The target is a dephospho-CoA kinase from Clostridia, the enzyme that completes the synthesis of coenzyme A, and the sequence may represent one domain of it. The site combines helices, strand residues and loops, and the binder is a 117-residue nanobody. All structures and binding effects described here are computed, and none has been measured.

Target sequence: MIVLGLTGGIASGKSTVSQMLKEKGFPIIDADMIAREILKIGEVAFNRVIESFGIQILNPEGEIDRKRLREIVFNDNEKLKTLNEITHPEILKRINEKIKIYDTKGYRLCVVDAALLIETGFYKNVDFVLLVYCDRETQLNRLMNRDGLTYEQAIRMINSQMDFEEKKKYADYIIDNSKDLENTKKQLDYIINSILSMEEMNE

Starting nanobody: DVQLVESGGGVVQPGGSLRLSCVASGYTGSIRSAGWYRQAPGKEREKVAHILSSGVATYADSAKGRFTISRDESKNTVYLQMNSLRPEDTAAYYCRATFLGSPNIYWGQGTLVTVSS

Here is the predicted structure of the unmutated complex.
């Protein structure tokens, strides 16, 4: 089974491409949803995060307050490193379990959908990296018009991420999502057909 | 350019063992994923084993408990240890790999495994 990593920058339209892949019948492993799931009560990472960060990160229901946890690690790189060392192994374990399940079910391709696929090093655990791109003007327009951000807020968000040229070094395939939906779908169809056809031996 | 070269095939009796090797050459990146496929005469090619750079391995039901895929990153080599071989394991065995920084899937030329008494 082919494991396709899907990633993209802020407002690139990664979710649009993820939905197109789902409509093609490919299973989607949502790494961002897994990152939330592994911090639920009863999980290994839940207990280890509490041991490292203390019970003050809990809400009244005894669940991890994600907003508070994000605020703590935003201002402290050592605490961010600690959180990642606790959570990344559990996220990867869950991703690999799902890969095994889908391989057993006979799927030809599955998708690992992760916003931070490159930054976390998770790209090393896929066969190919598909990077969803859009130009800066399109990013700004989406952030300002869709999300209600000011120009300055939108620019700060775009500049807070790894640069596209840096991400491009890790990508095997790139989809330009700066145009209409049909253009994006055409690029995706070409890429998927190319990947699936390469499993045949050439004469 | 990139080449995958299989070795370690041969003739063995039922219950015997073979170790297949696949050596990658002619590229600047690391193996990202690798696998072994086989094709018996008159049959479709089937997956035997697959391994990711993380070391996560998956196996066909016919291979589970008898075959082990492994990799040596320092030698750009992938192995298939085949134990408790049966006549139905008789096939041409093909190495398959993907590489970091390449959009291609690469195939070897194959090595023949014959299990007969």
């Amino acid at each position: 089974m082919i494991v396709l990593g899907l990633t993209g920058g802020i407002a690139s339209g990664k979710s649009t491409v993820s939905q197109m892949l789902k409509e093609k019948g490919f299973p989607i492993i949502d790494a961002d949803m897994i990152a939330r799931e592994i911090l639920k009560i009863g999980e290994v990472a839940f207990n280890r995060v509490i041991e490292s960060f203390g019970i003050q990160i809990l809400n009244p229901e005894g669940e991890i307050d994600r907003k508070r946890l994000r605020e703590i690690v935003f201002n402290d790189n050592e605490k961010l490193k600690t959180l990642n060392e606790i959570t990344h192994p559990e996220i990867l374990k869950r991703i690999n379990e799902k890969i095994k399940i889908y391989d057993t079910k006979g799927y030809r391709l599955c998708v690992v959908d992760a916003a931070l696929l490159i930054e976390t090093g998770f790209y090393k655990n896929v066969d190919f990296v598909l990077l969803v791109y859009c130009d800066r003007e399109t990013q700004l327009n989406r952030l300002m018009n869709r999300d209600g951000l000011t120009y300055e807020q939108a620019i700060r968000m775009i500049n807070s991420q790894m640069d596209f040229e840096e991400k491009k070094k890790y990508a095997d395939y790139i989809i330009d999502n700066s145009k209409d939906l049909e253009n994006t779908k055409k690029q995706l169809d070409y890429i998927i057909n190319s990947i699936l056809s390469m499993e045949e031996m050439n004469e | 350019d990139v080449q995958l070269v299989e070795s370690g095939g041969g003739v063995v009796q039922p219950g015997g063992s073979l170790r297949l090797s696949c050596v990658a050459s002619g590229y600047t990146g690391s193996i990202r994923s690798a696998g072994w496929y086989r094709q018996a005469p008159g049959k479709e090619r089937e997956k035997v084993a697959h391994i990711l750079s993380s070391g996560v391995a998956t196996y066909a039901d016919s291979a589970k408990g008898r075959f082990t895929i492994s990799r040596d990153e320092s030698k750009n080599t992938v192995y298939l240890q085949m134990n408790s071989l049966r006549p139905e394991d008789t096939a041409a065995y093909y190495c398959r790999a993907t590489f970091l920084g390449s959009p291609n899937i690469y195939w070897g030329q194959g090595t023949l495994v014959t299990v007969s008494s």

Residues are numbered sequentially along each chain, without an antibody numbering scheme. Substitutions are always in the binder.

## Design 1: Ser54Val/Asn104Asp

In the starting design, Ser54 in CDR2 hydrogen-bonds to target Asn125, and Asn104 in CDR3 rests against target Met198. With both replaced, predicted binding is much weaker, and the nanobody cannot be placed reliably. Valine lacks the hydroxyl and aspartate brings a charge toward the target's acidic end, so either could be responsible.

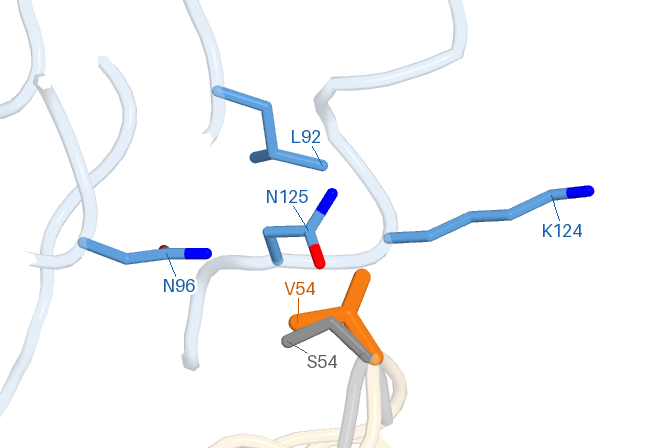
Ser54Val is overlaid on the starting pose near target Asn96, Lys124 and Asn125, with the old side chain gray, the new one orange and target residues blue. Dashes in these pictures mark polar contacts in a single prediction; a bond that most other predictions lack is treated as absent in the text.

## Design 2: Val56Phe

Val56 in CDR2 touches only Asn96 on a target helix. The variant is predicted to bind far more tightly and becomes the running best. Phe56 reaches target Asn96, Ile99 and Lys100. The larger nonpolar surface it covers probably outweighs the loss of binder Thr58's contact with Lys100 and hydrogen bond to Asp103.

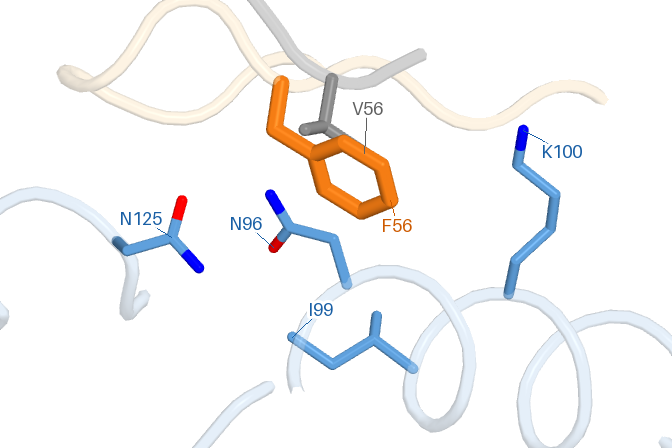
Val56Phe is shown with target Asn96, Ile99 and Lys100.

## Design 3: Ser33Gln/Pro103Ala

Ser33 in CDR1 hydrogen-bonds to target Asp127, while Pro103 in CDR3 lies against target Tyr173 and bonds to it through the backbone. Predicted affinity is much lower, with no dependable model of the complex. Glutamine may be too long for serine's place, or alanine may loosen a loop that proline holds in shape.

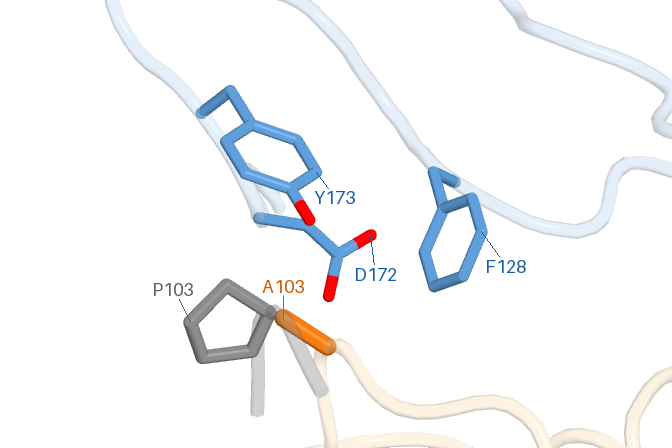
Pro103Ala is shown with target Phe128, Asp172 and Tyr173.

## Design 4: Leu100Lys

Leu100 in CDR3 has no persistent target contact in the running best. Predicted binding is essentially unchanged, and the substitution is not kept. The lysine only grazes target Asp172, apparently too loosely for the opposite charges to help.

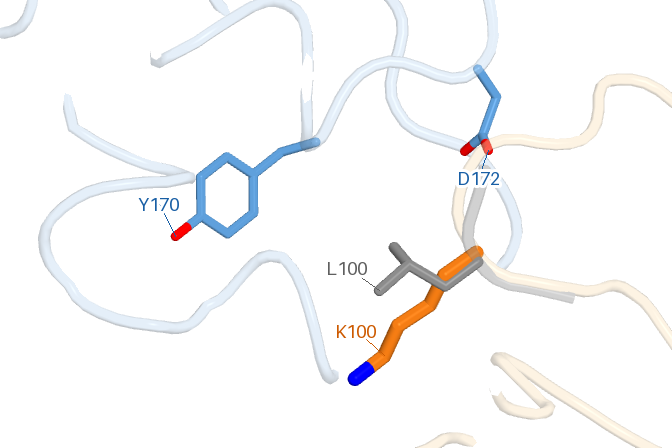
Leu100Lys is shown with target Tyr170 and Asp172.

## Design 5: Arg32Val/Ser53Trp

Arg32 in CDR1 leans on target Asp127 and forms a salt bridge with Asp172. Ser53 in CDR2 touches target Lys124, and their backbones share a hydrogen bond. The pair is predicted to diminish binding sharply, and no trustworthy pose emerges. Valine cannot form the salt bridge, and tryptophan may crowd the close backbone approach.

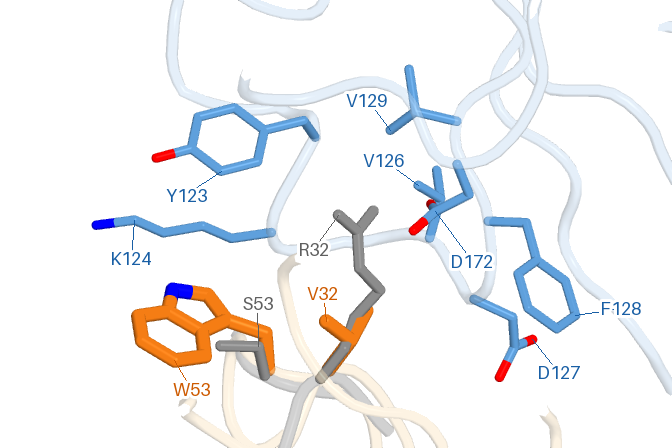
Arg32Val/Ser53Trp is overlaid on the earlier pose near target Lys124, Asp127 and Asp172.

## Design 6: Leu52Ile/Phe56Gly

Within CDR2, Leu52 covers target Asn125, Val126 and Asp127, and Phe56 covers Asn96, Ile99 and Lys100. This design is predicted to bind far more weakly, and its placement is uncertain. Loss of the ring is a plausible cause, although isoleucine's different branching may contribute.

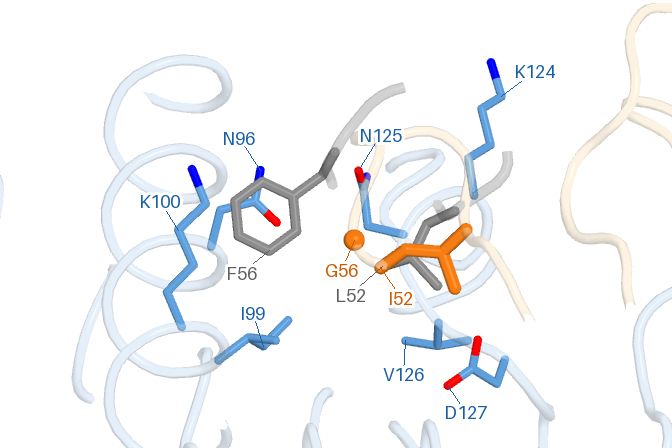
Leu52Ile/Phe56Gly is shown with target Asn96, Ile99, Lys100 and Asn125 to Asp127.

## Design 7: Arg32His/Ile105Ser

Arg32 pairs with target Asp172 and touches Asp127, while Ile105 in CDR3 sits against target Phe128 and Met198. Predicted affinity falls steeply, and the model settles on no convincing arrangement. Histidine is shorter than arginine and mostly neutral, and serine offers little to a hydrophobic patch, so both changes are suspect.

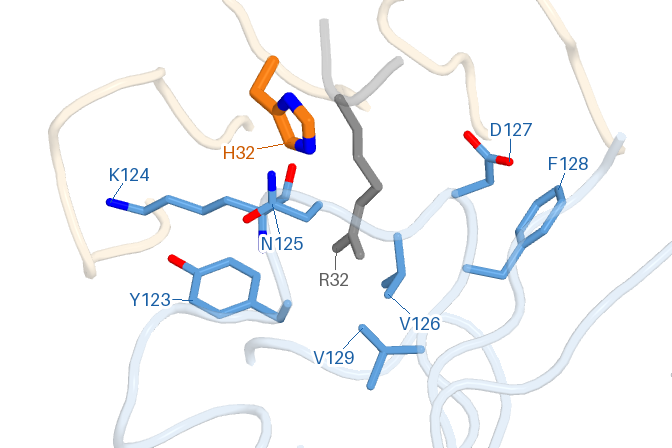
Arg32His is shown with the target segment from Tyr123 to Val129.

## Design 8: Arg32Lys/Ser53Gly

These substitutions replace Arg32, beside target Asp127 and Asp172, and Ser53, beside target Lys124. Predicted binding is stronger, making this the running best. Lys32 retains the salt bridge and hydrogen-bonds to the backbone of Asp127. Gly53 keeps the backbone bond to Lys124, though binder Phe56 loses touch with Lys100. Together with Design 5, this suggests that the site suits a long cation at 32 and a small residue at 53, but neither change is isolated.

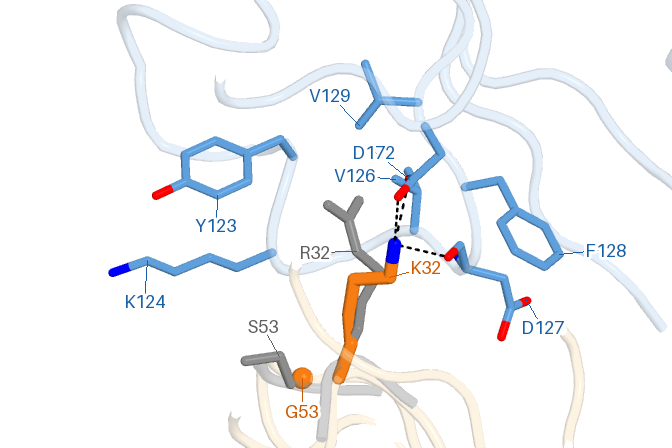
Arg32Lys/Ser53Gly is shown with target Lys124, Asp127 and Asp172.

## Design 9: Phe56Leu/Ser102Asp

Phe56 now contacts target Asn96 and Ile99, while Ser102 in CDR3 only brushes target Phe128 and Asp172. The combination is predicted to bind much more weakly. Yet Leu56 reaches Asn96, Ile99 and Lys100, and the backbone of Asp102 bonds to Asp172, so the contacts alone do not explain the loss. Repulsion between the aspartates, or a poorer fit of leucine than of a flat ring, might.

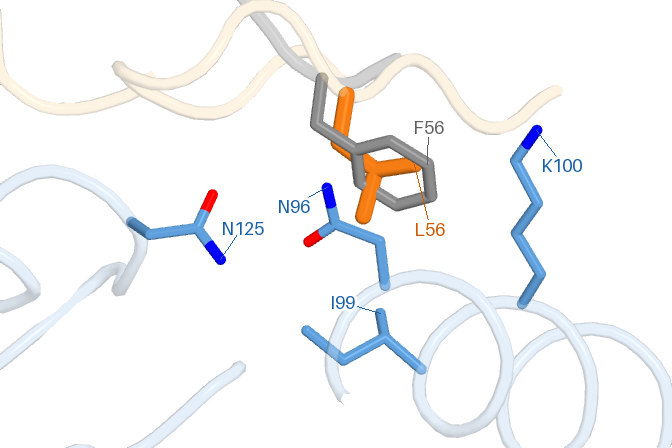
Phe56Leu is shown with target Asn96, Ile99 and Lys100.

## Design 10: Phe99Leu/Ile105Leu

In CDR3, Phe99 makes no lasting target contact, whereas Ile105 meets target Phe128, Met198 and Glu199. The changes are predicted to boost binding, and both pass into the running best. Leu99 remains off the target and Leu105 has the same three partners, leaving the gain unexplained by contacts. A better fit at 105 or an altered loop shape is possible.

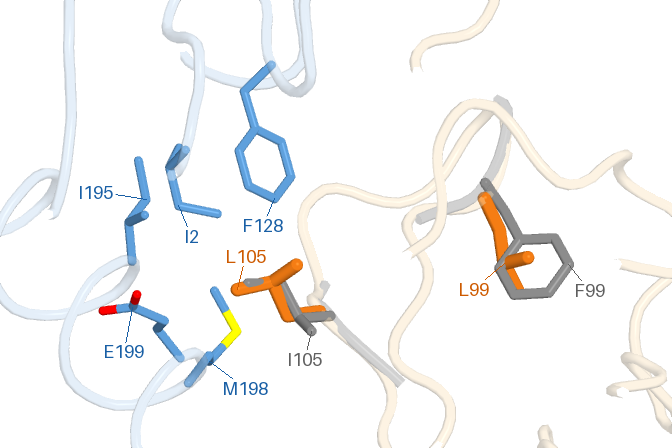
Phe99Leu/Ile105Leu is shown with target Phe128, Met198 and Glu199.

## Design 11: Phe56Ile/Leu105Val

Phe56 lies on target Asn96 and Ile99, and Leu105 on Phe128, Met198 and Glu199. Here predicted affinity is far lower. Ile56 misses Ile99, and Val105 misses Glu199. Binder Tyr37 and Arg96 gain polar contacts with Glu199, but these apparently cannot compensate for the smaller side chains.

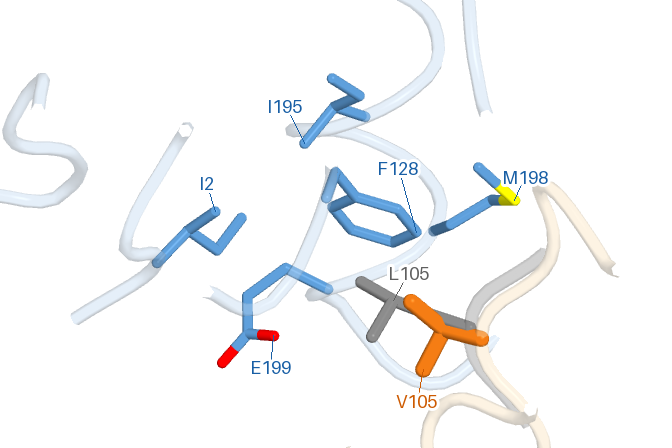
Leu105Val is shown with target Phe128, Met198 and Glu199.

## Design 12: Leu52Phe

Leu52 nestles against target Val3, Asn125 and Val126. Predicted affinity stays about level, so leucine remains. Phe52 additionally reaches target Ile99 and Asp127, but binder Ser54 no longer presses on Asn125, and Leu105 leaves Phe128. The gains and losses may cancel.

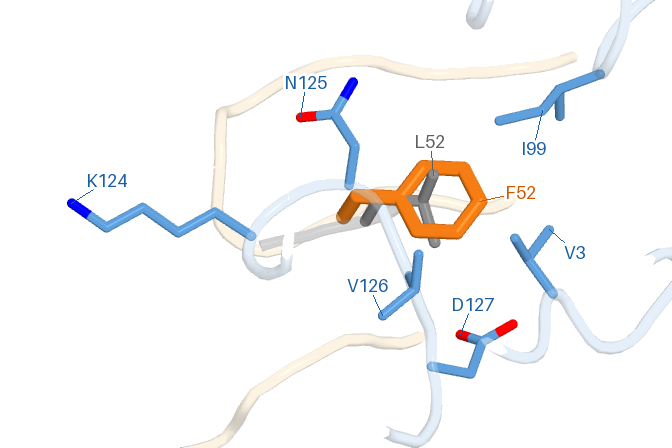
Leu52Phe is shown with target Val3, Ile99 and Asn125 to Asp127.

## Design 13: Asn104Tyr

Asn104 makes only glancing contact with target Phe128 and Met198. Tyrosine leaves predicted binding much as it was and is not carried forward. Its ring settles against Met198, but this seemingly peripheral contact adds little.

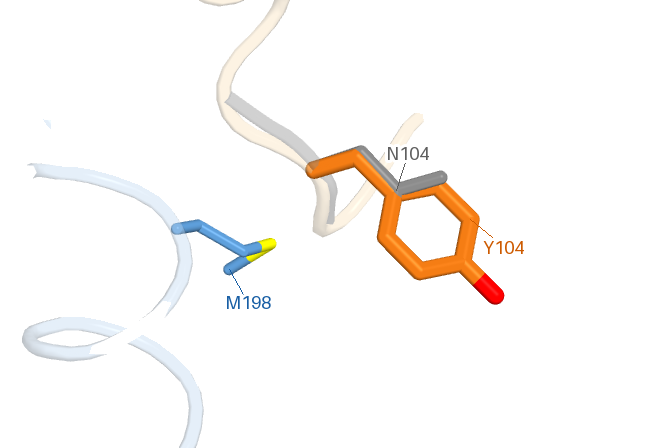
Asn104Tyr is shown with target Met198.

## Design 14: Leu52Trp/Tyr59Asn

Leu52 contacts target Val3, Asn125 and Val126, and Tyr59, also in CDR2, skims target Asp103. Predicted binding is far weaker. Trp52 adds contact with Ile99 and a hydrogen bond to Asp127, but binder Ser54 loses its backbone bond to Lys124, and Asn59 holds no steady contact. Since phenylalanine is tolerated at 52, the larger indole may displace the loop, although losing Tyr59 could also matter.

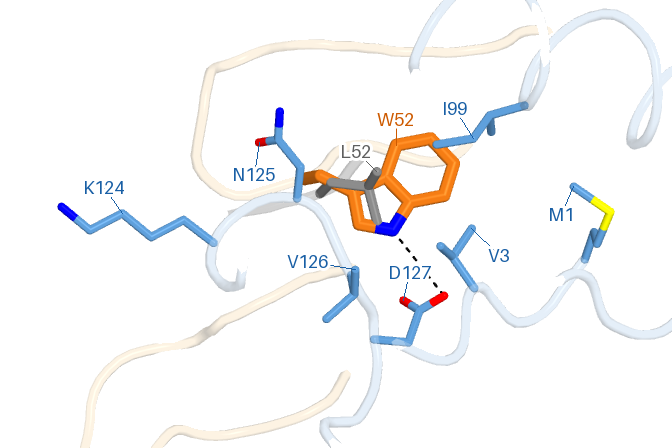
Leu52Trp is shown with target Val3, Ile99 and Lys124 to Asp127.

## Design 15: Phe56Val/Ser102Val

Phe56 spans target Asn96 and Ile99, while Ser102 lies just within reach of target Asp172. The result is a much lower predicted affinity. Val56 touches only Asn96, and Val102 remains marginal. Because this reverses the lone substitution of Design 2, the missing ring is the likelier cause.

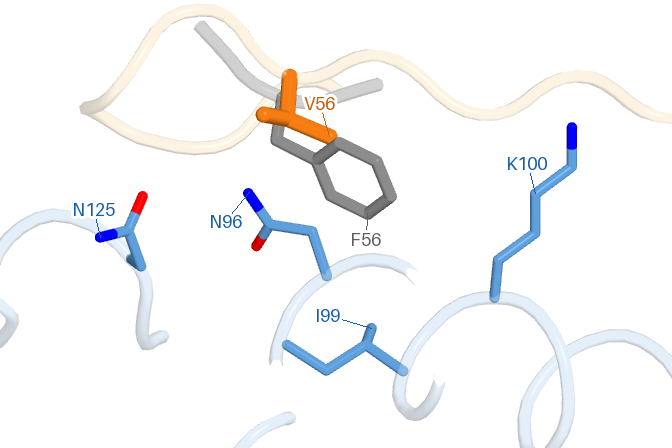
Phe56Val is shown with target Asn96, Ile99 and Lys100.

## Design 16: Thr98Asp

Thr98 in CDR3 rests on target Phe128. This single change is predicted to diminish binding greatly. Asp98 still meets Phe128 but places its carboxylate near target Asp127, making charge repulsion the probable reason.

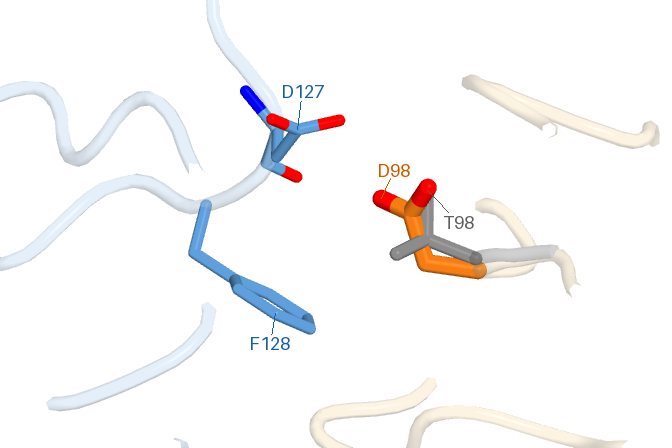
Thr98Asp is shown with target Asp127 and Phe128.

## What the predictions favor

The best overall is Design 10, carrying Arg32Lys/Ser53Gly/Val56Phe/Phe99Leu/Ile105Leu. It has a confidently modelled interface and is predicted to bind far more tightly than the starting nanobody.

Final nanobody: DVQLVESGGGVVQPGGSLRLSCVASGYTGSIKSAGWYRQAPGKEREKVAHILGSGFATYADSAKGRFTISRDESKNTVYLQMNSLRPEDTAAYYCRATLLGSPNLYWGQGTLVTVSS

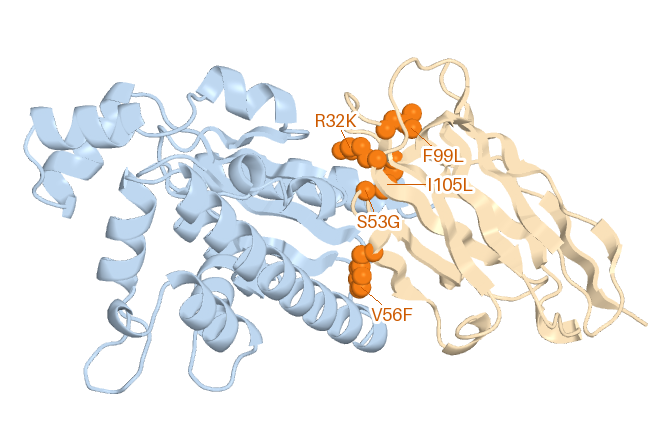
The final complex is shown with the target pale blue, the binder pale orange and the side chains that differ from the start as orange spheres.

The clearest predicted preference is for phenylalanine at binder position 56, against target Asn96 and Ile99. Every design that replaces it with something smaller fares much worse, though each carries a second change. Nearby, the predictions favor leucine or phenylalanine at 52 and small residues at 53 and 54, where the backbone bonds to target Lys124.

Around target Asp127 and Asp172, the favored binder has lysine or arginine at 32, hydrogen-bonding Ser33 and His50, and neutral threonine at 98. Leu105 covers target Phe128 and Met198, and Pro103 meets Tyr173. Framework contacts, untested here, complete the modelled interface: binder Lys47 pairs with target Asp103, while Arg45, Tyr94 and Trp107 meet target Met201.

The predictions argue against negative charge near target Asp127 and, less certainly because the changes come in pairs, against tryptophan at 52 or 53 and smaller side chains at 105. Extra contacts from positions 52, 100 or 104 do not by themselves raise predicted affinity.